# Fitting a minibinder to a ClbS/DfsB four-helix bundle

A surface that mixes aromatic rings with charged groups sets a binder an awkward problem. Covering the rings releases water, but burying a charge without a partner costs energy. This site, on a ClbS/DfsB family four-helix bundle protein from Chloroflexota, posed that problem to a 67-residue minibinder.

The target sequence: MSTKAQAKKEWIISEMQSVRSELLTEVAALSRRERDTVFLGVWSVRDLLAHLAGWDFANLDAAKSILAGKLPAFYGHKDRDWQTFNAMLVKKYRRDTFREQRAILKKSQQMLVDYLKTIPPEDFNRDFGVRFRGYKVTIQRLLEADVKDVRIHHQQVIDFFRKKR

The starting binder: MSEDEEMKRFLKKKYGIDFDDPDDQGGFFPIDKMLDFILLFLKNGDDPESRRFRRLLKRFVKRLKKK

Predicted starting complex, target first:
């Protein structure tokens, strides 16, 4: 077992937890009125969190698919229309209150992290032969995309709701 | 400076997206999804800068999706 592989696995799982914690702290500091404000297309904070919960479950399934040498199912959605796919996830996972919405997101994240911890470190960036448009699909790349996505959303929340002088 | 270079600078500075990094270019799925969300966010902005970058990004994304 490579110490580089173990360190890299620990780092990406820690990064996922860190960026999620920072976003949740940011949105928890907003007032109820601010959390109900549409700020990202047609989404308010609860929609954003529903989207993230949906992707936690999609990424859990994708990690299993990659380990089996299979392309994750979400690559099969029609016409590269991520907006429609994301709207379906929001509809499925949106809850009525911020408290309930935060709870499902914490649960979805914990389930993904718990599963990732069971995966041998060498398998995170191992090539199982999975390709999308000629590009290698690995668990490591899937998780790096998740981290960057959350950072982008955190910056969007900052830019919309914070006022700095 | 070209529109593409201006957009790449904006994306790198604001969101850490680096089109010159081979690791960031390893798959269009993460980039496509991220750019779609940035475009949606700029749509909610009503200041001149948001409107300008929305137009630039829309053209940039269209060029990226054509192969």
């Amino acid at each position: 077992m490579s110490t580089k592989a173990q360190a890299k696995k620990e780092w990406i799982i820690s990064e996922m937890q860190s960026v999620r914690s920072e976003l949740l702290t940011e949105v928890a500091a907003l007032s109820r009125r601010e959390r109900d404000t549409v700020f990202l297309g047609v989404w308010s904070v609860r929609d954003l969190l529903a989207h993230l919960a949906g992707w936690d479950f999609a990424n859990l399934d994708a990690a299993k698919s990659i380990l089996a040498g299979k392309l994750p199912a979400f690559y099969g959605h029609k016409d590269r229309d991520w907006q429609t796919f994301n709207a379906m996830l929001v509809k499925k996972y949106r809850r009525d209150t911020f408290r309930e919405q935060r709870a499902i997101l914490k649960k979805s994240q914990q389930m993904l992290v718990d599963y990732l911890k069971t995966i041998p470190p060498e398998d995170f960036n191992r090539d199982f032969g999975v390709r999308f448009r000629g590009y290698k699909v690995t668990i490591q790349r899937l998780l790096e995309a998740d981290v960057k996505d959350v950072r982008i959303h955190h910056q969007q929340v900052i830019d919309f709701f914070r006022k700095k002088r | 400076m070209s529109e593409d270079e201006e957009m790449k600078r904006f994306l790198k500075k604001k969101y850490g997206i680096d089109f010159d990094d081979p690791d960031d270019q390893g798959g269009f799925f993460p980039i496509d999804k991220m750019l779609d969300f940035i475009l949606l966010f700029l749509k909610n902005g009503d200041d001149p800068e948001s409107r300008r970058f929305r137009r630039l990004l829309k053209r940039f994304v269209k060029r990226l999706k054509k192969k």

All structures and outcomes here came from computation, and none was measured in an experiment.

At the start, the binder's second helix made most of the contacts, running from the target's Trp55, Phe74, Tyr75 and Trp82 past Ile152 to Phe160. The end of its first helix also reached the target. Each round applied one or two swaps to the reference, meaning the best design so far.

## Round 1: Lys33Met

Lys33Met was expected to enhance affinity, and it became the reference. In the second helix, the lysine had lain against the target's Trp55 and Trp82 and formed a salt bridge with its Asp149. Methionine gave up the bridge but stayed on the tryptophans. In such aromatic surroundings, the ion pair may not have repaid the cost of stripping water from lysine.

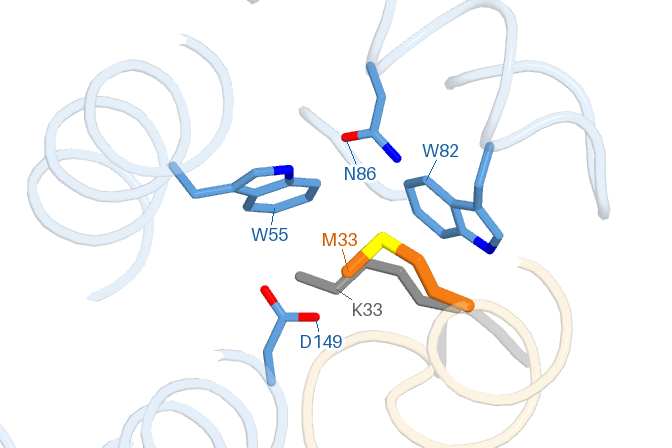
Lys33Met beside target Trp55, Trp82 and Asp149, with the old side chain gray, the new one orange and target residues blue. In every panel, a dashed line is a polar contact in that particular model; the text counts only contacts that most of the models share.

## Round 2: Phe37Trp/Leu40Pro

Phe37Trp/Leu40Pro was computed to be unfavorable and was dropped. Tryptophan kept the target's His51 and His153 and reached its Asn86 and Asp149, but lost its Leu40, its Trp43 and a backbone hydrogen bond to its Gln156. Proline only grazed target Gly41, where leucine had covered Gly41 and Gln83. Either the larger ring or a proline straining the second helix could have been responsible.

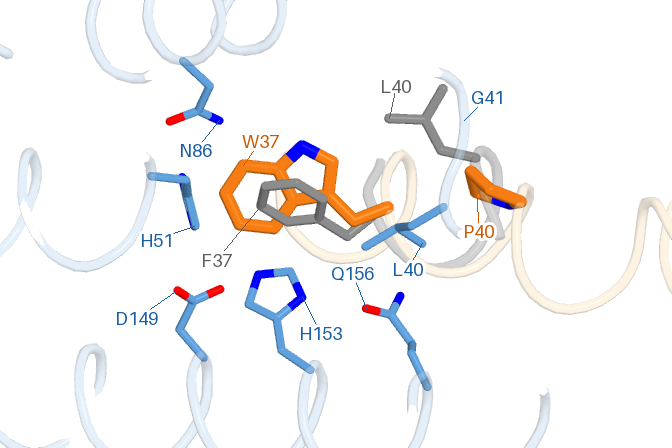
Phe37Trp/Leu40Pro with target Gly41, His51, His153 and Gln156.

## Round 3: Tyr15Leu

Tyr15Leu was expected to reduce affinity sharply, so the tyrosine stayed. From the first helix, its ring had rested on the target's Ile152 and Gln155. With leucine, the binder could not be placed reliably, suggesting that hydrophobicity alone was not enough here.

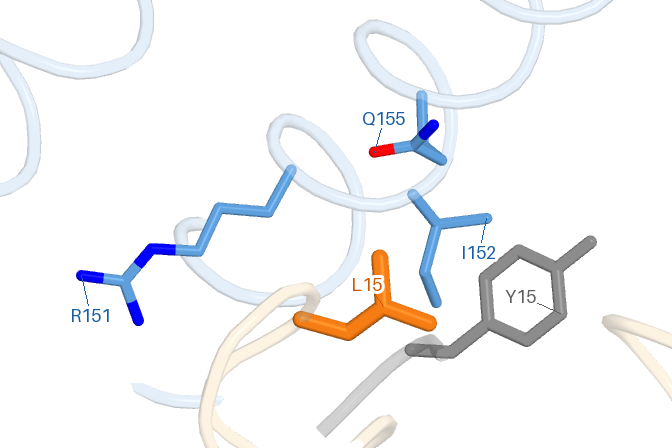
Tyr15Leu near target Arg151, Ile152 and Gln155.

## Round 4: Gly16Asp

Gly16Asp was computed to be roughly neutral and was not kept. Glycine, in the loop after the first helix, had only brushed target Lys148. Aspartate made a hydrogen bond to that lysine, but through the backbone, so its charge had no evident job.

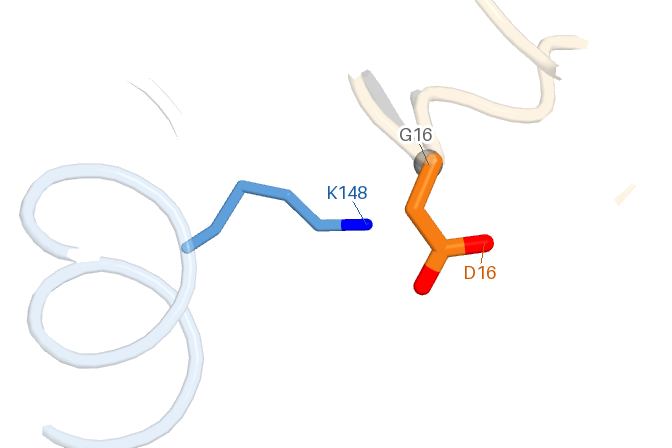
Gly16Asp beside target Lys148.

## Round 5: Gly16Met

Gly16Met proved strongly unfavorable in the computation and was discarded. Glycine's light touch on target Lys148 gave way to a complex with no dependable arrangement. Since aspartate had been tolerated, the loop did not strictly require glycine; perhaps a long nonpolar chain fitted poorly there.

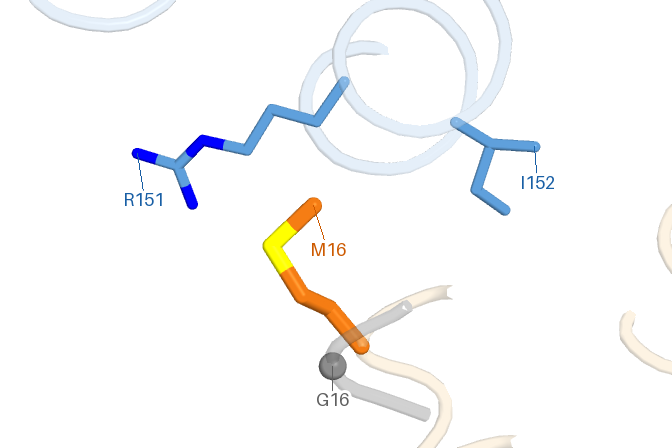
Gly16Met near target Arg151 and Ile152.

## Round 6: Gly27Asn

Gly27Asn was computed to be favorable and joined the reference. Glycine had skimmed target Lys136, and asparagine was similarly distant from the target's Tyr135 and Arg141. Such faint contacts did not explain the gain, although replacing a flexible glycine may have steadied the second helix.

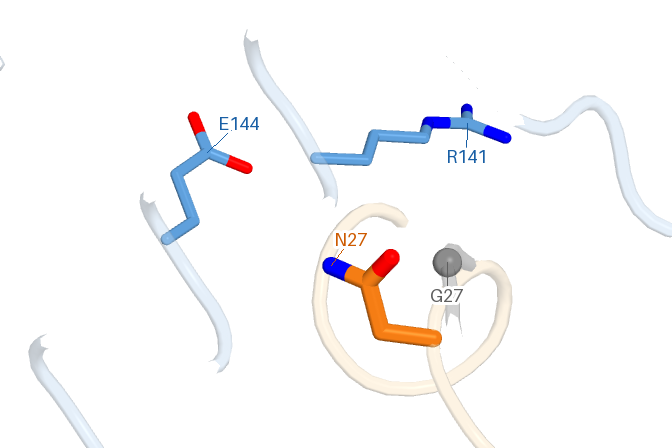
Gly27Asn near target Arg141 and Glu144, with the old binder laid onto the new pose.

## Round 7: Phe37Ser

Affinity was expected to rise with Phe37Ser, which was carried forward. Serine gave up the ring's contacts with the target's Leu40, Trp43, His51 and His153, keeping the backbone hydrogen bond to its Gln156. Meanwhile, binder Ile38 met target Ile152 and binder Asp32 met target Arg80. A small polar residue plausibly suited this partly polar spot and let its neighbors settle.

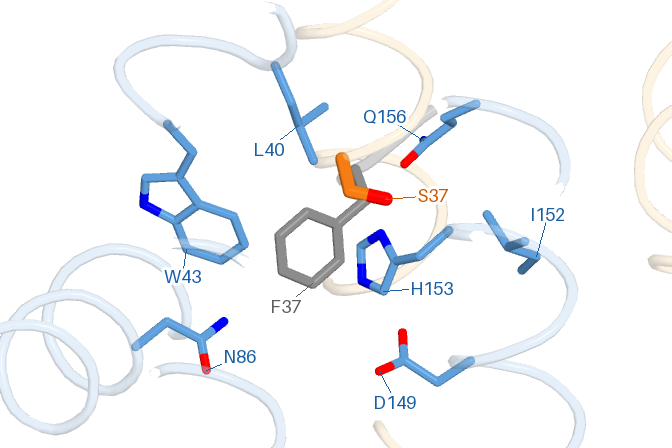
Phe37Ser among target Leu40, Trp43, His153 and Gln156.

## Round 8: Phe41Ala

Phe41Ala was expected to reduce affinity and was set aside. Late in the second helix, phenylalanine had spanned the target's Phe39, Leu40, Gln156, Asp159 and Phe160. Alanine reached only Gln156, probably leaving the hydrophobic part of that patch uncovered.

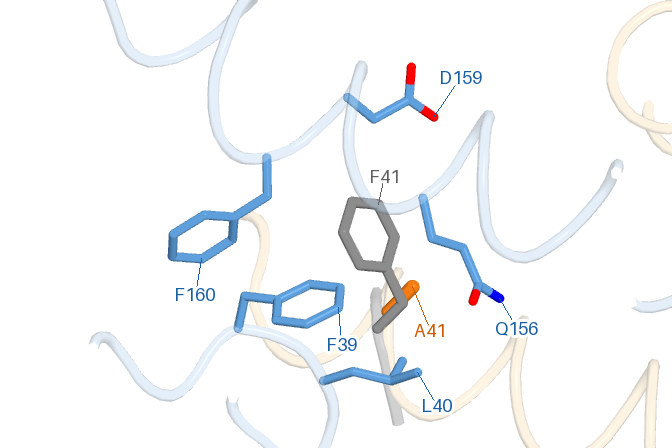
Phe41Ala facing target Phe39, Leu40, Gln156, Asp159 and Phe160.

## Round 9: Phe29Leu/Asp32Ala

The computation found Phe29Leu/Asp32Ala highly unfavorable, and the reference stood. The binder shifted on its target. Phenylalanine had by now been resting on target Ala145, whereas leucine met the target's Phe74, Tyr75, Trp82 and Phe132. Alanine lost aspartate's salt bridge to target Arg80 and found no lasting partner. That loss may have outweighed the new packing, but the swaps were not tested separately.

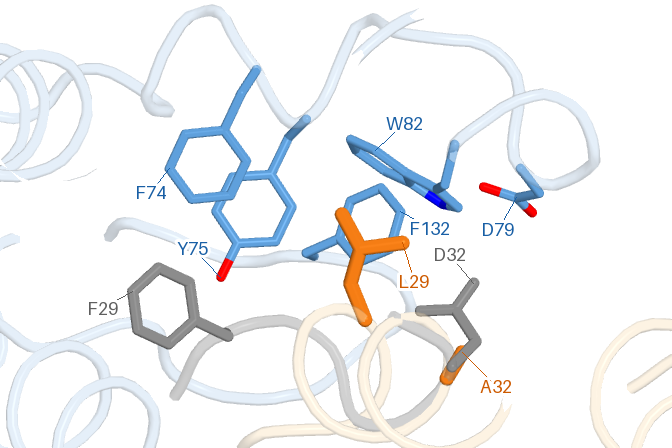
Phe29Leu/Asp32Ala with target Phe74, Tyr75, Trp82 and Phe132, the old binder laid onto the new pose.

## Round 10: Tyr15Arg/Phe28Tyr

A steep drop in affinity was expected from Tyr15Arg/Phe28Tyr, and the pair was rejected. Binder Tyr15 had covered the target's Ile152 and Gln155, and binder Phe28 had leaned on its Arg141. Afterward, no trustworthy pose emerged. Round 3 cast suspicion on the loss of Tyr15, though this pair alone could not settle it.

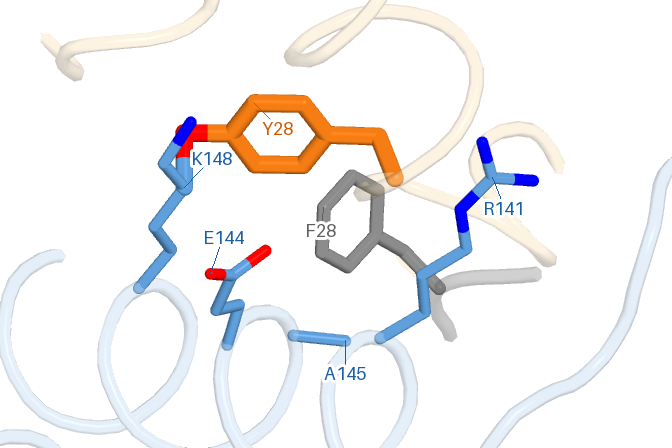
The Phe28Tyr swap near target Arg141, Glu144, Ala145 and Lys148.

## Round 11: Phe28Tyr/Pro30Phe

Phe28Tyr/Pro30Phe was expected to enhance affinity, and both swaps entered the reference. The ring at position 28 moved from target Arg141 to the target's Phe132, Arg133 and Tyr135. Proline had touched target Trp82, while its replacement reached the target's Trp55, Phe74, Leu142 and Ala145. Binder Asn27 also gained a hydrogen bond to the backbone of target Arg141.

Filling a hydrophobic recess and removing a helical proline could both have helped, although neither swap was isolated. Tyr28 was evidently acceptable in this setting, which pointed further toward Tyr15Arg as the trouble in round 10.

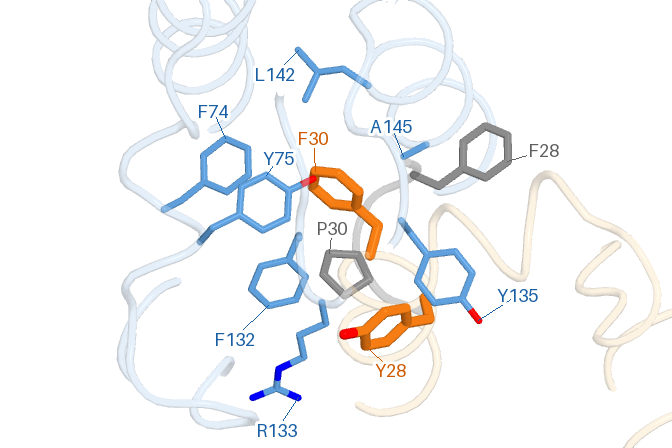
Phe28Tyr/Pro30Phe among target Phe74, Phe132, Arg133, Tyr135, Leu142 and Ala145, with the old binder laid onto the new pose.

## Round 12: Tyr15Lys

Tyr15Lys was computed to be very unfavorable and went no further. Without the ring on the target's Ile152 and Gln155, the binder's placement again became uncertain. Leucine, arginine and lysine had all accompanied this result, suggesting that the position depended on tyrosine's flat ring or its hydroxyl.

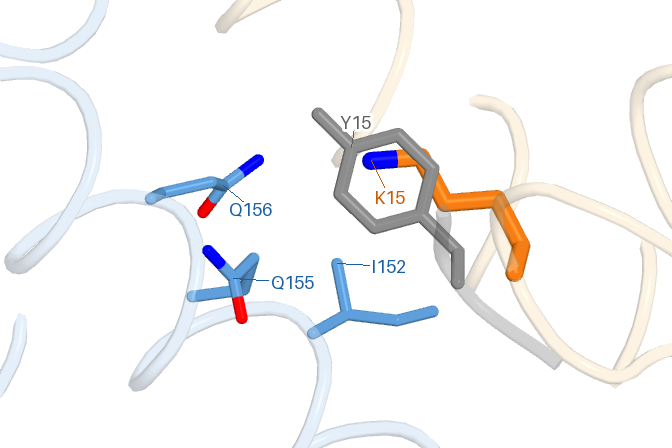
Tyr15Lys beside target Ile152, Gln155 and Gln156.

## Round 13: Leu40Phe

Expected affinity hardly moved with Leu40Phe, so the binder kept its leucine. Phenylalanine preserved the contacts with the target's Gly41 and Gln83 and added the target's own Leu40. The extra bulk apparently offered little at this spot.

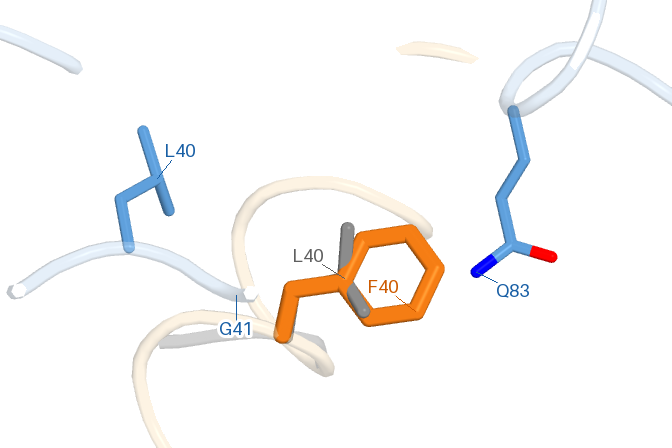
The binder's Leu40Phe against target Leu40, Gly41 and Gln83.

## Round 14: Gln25Asp

Gln25Asp was expected to reduce affinity greatly and was left behind. Both residues, early in the second helix, merely grazed target Tyr135, so direct contact explained little. Elsewhere, hydrogen bonds from binder Gly16 to target Lys148 and from binder Asn27 to target Arg141 disappeared. Another negative charge beside the binder's Asp23 and Asp24 may have unsettled this stretch.

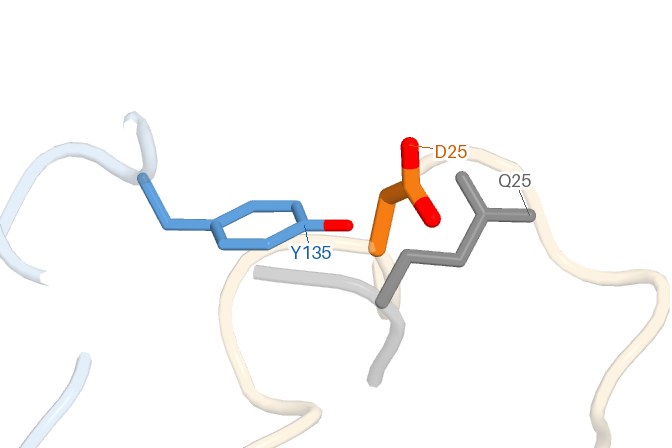
Gln25Asp near target Tyr135.

## Round 15: Phe29Met/Gly45Leu

Phe29Met/Gly45Leu was computed to be favorable and became the reference. Methionine held the same aromatic cluster that phenylalanine now occupied: the target's Phe74, Tyr75, Trp82 and Phe132. In the loop after the second helix, leucine reached target Phe160, where glycine had made no stable contact.

Hydrogen bonds also appeared from the backbone of binder Pro22 to target Arg141 and from binder Ser37 to target Gln156, while binder Asp32 lost its hold on the target's Arg80 and Trp82. The extended hydrophobic coverage was a plausible benefit, but the credit could not be divided between the swaps.

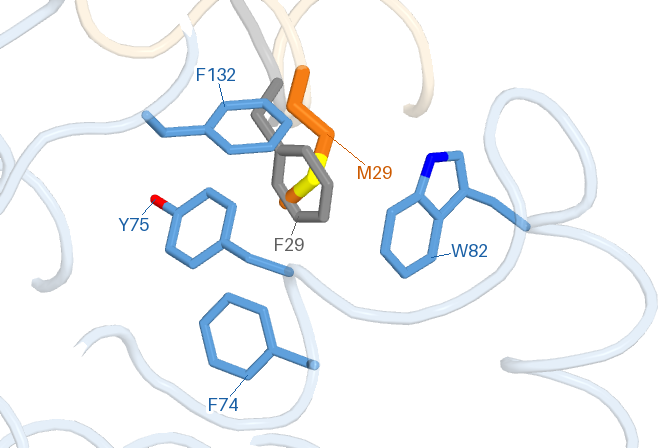
The Phe29Met swap among target Phe74, Tyr75, Trp82 and Phe132.

## Round 16: Tyr28Pro/Phe41Val

Tyr28Pro/Phe41Val was expected to reduce affinity by a wide margin and was not adopted. Proline kept target Tyr135 but lost the target's Phe132 and Arg133, including a hydrogen bond to the arginine. Valine, like alanine earlier, reached only target Gln156. The binder's Pro22 and Asn27 also let go of target Arg141. Removing a ring from each end of the helix probably loosened both, though their shares were unknown.

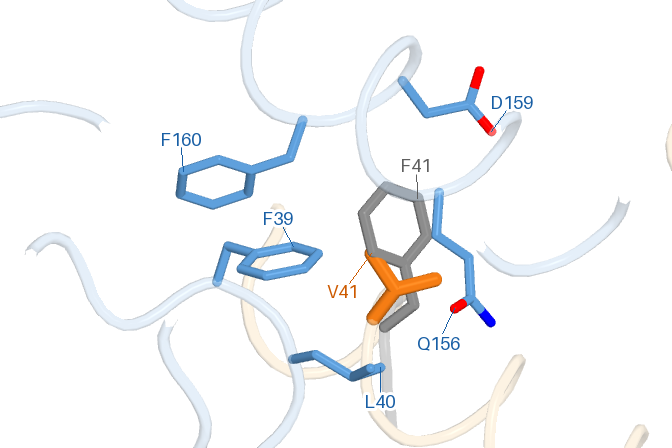
The Phe41Val swap facing target Phe39, Leu40, Gln156, Asp159 and Phe160.

## The resulting design

The best design was the round 15 reference, carrying Gly27Asn/Phe28Tyr/Phe29Met/Pro30Phe/Lys33Met/Phe37Ser/Gly45Leu. It was computed to be far more favorable than the start, with a confidently predicted interface.

Its sequence: MSEDEEMKRFLKKKYGIDFDDPDDQGNYMFIDMMLDSILLFLKNLDDPESRRFRRLLKRFVKRLKKK

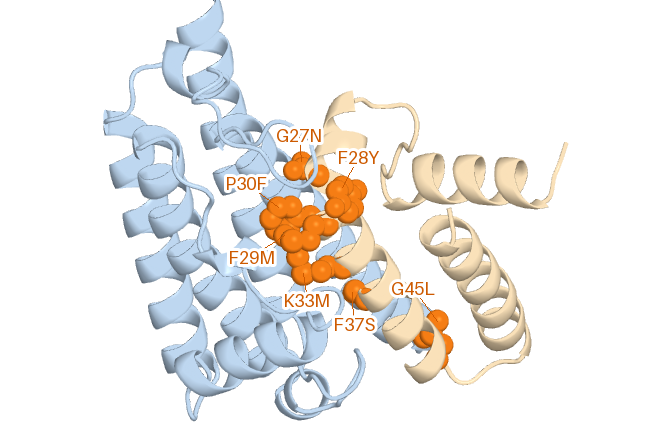
The whole final complex, with the target pale blue, the binder pale orange and side chains that differ from the start as orange spheres.

## What this target wants

The predictions favored a hydrophobic helix face against the target's aromatic cluster, with binder Met29, Phe30 and Met33 at its center and Met34 alongside. Of these, only methionine at position 33 was shown to help on its own. Around that core, they favored Tyr15 over target Ile152, Tyr28 against target Phe132 and Arg133, and Phe41 with Leu45 at target Phe160.

Polar residues suited the margins in the models. Small Ser37 was preferred to a ring near target Gln156, and Asn27 to glycine near target Arg141. The binder's Lys14, Asp23 and Asp24 formed salt bridges with the target's Asp159, Arg141 and Lys148 respectively, although their value went untested.

The predictions argued against losing the ring at binder position 15, shrinking Phe41, or placing methionine at 16 or aspartate at 25. New prolines in the second helix also appeared only in unfavorable designs, though always alongside another swap.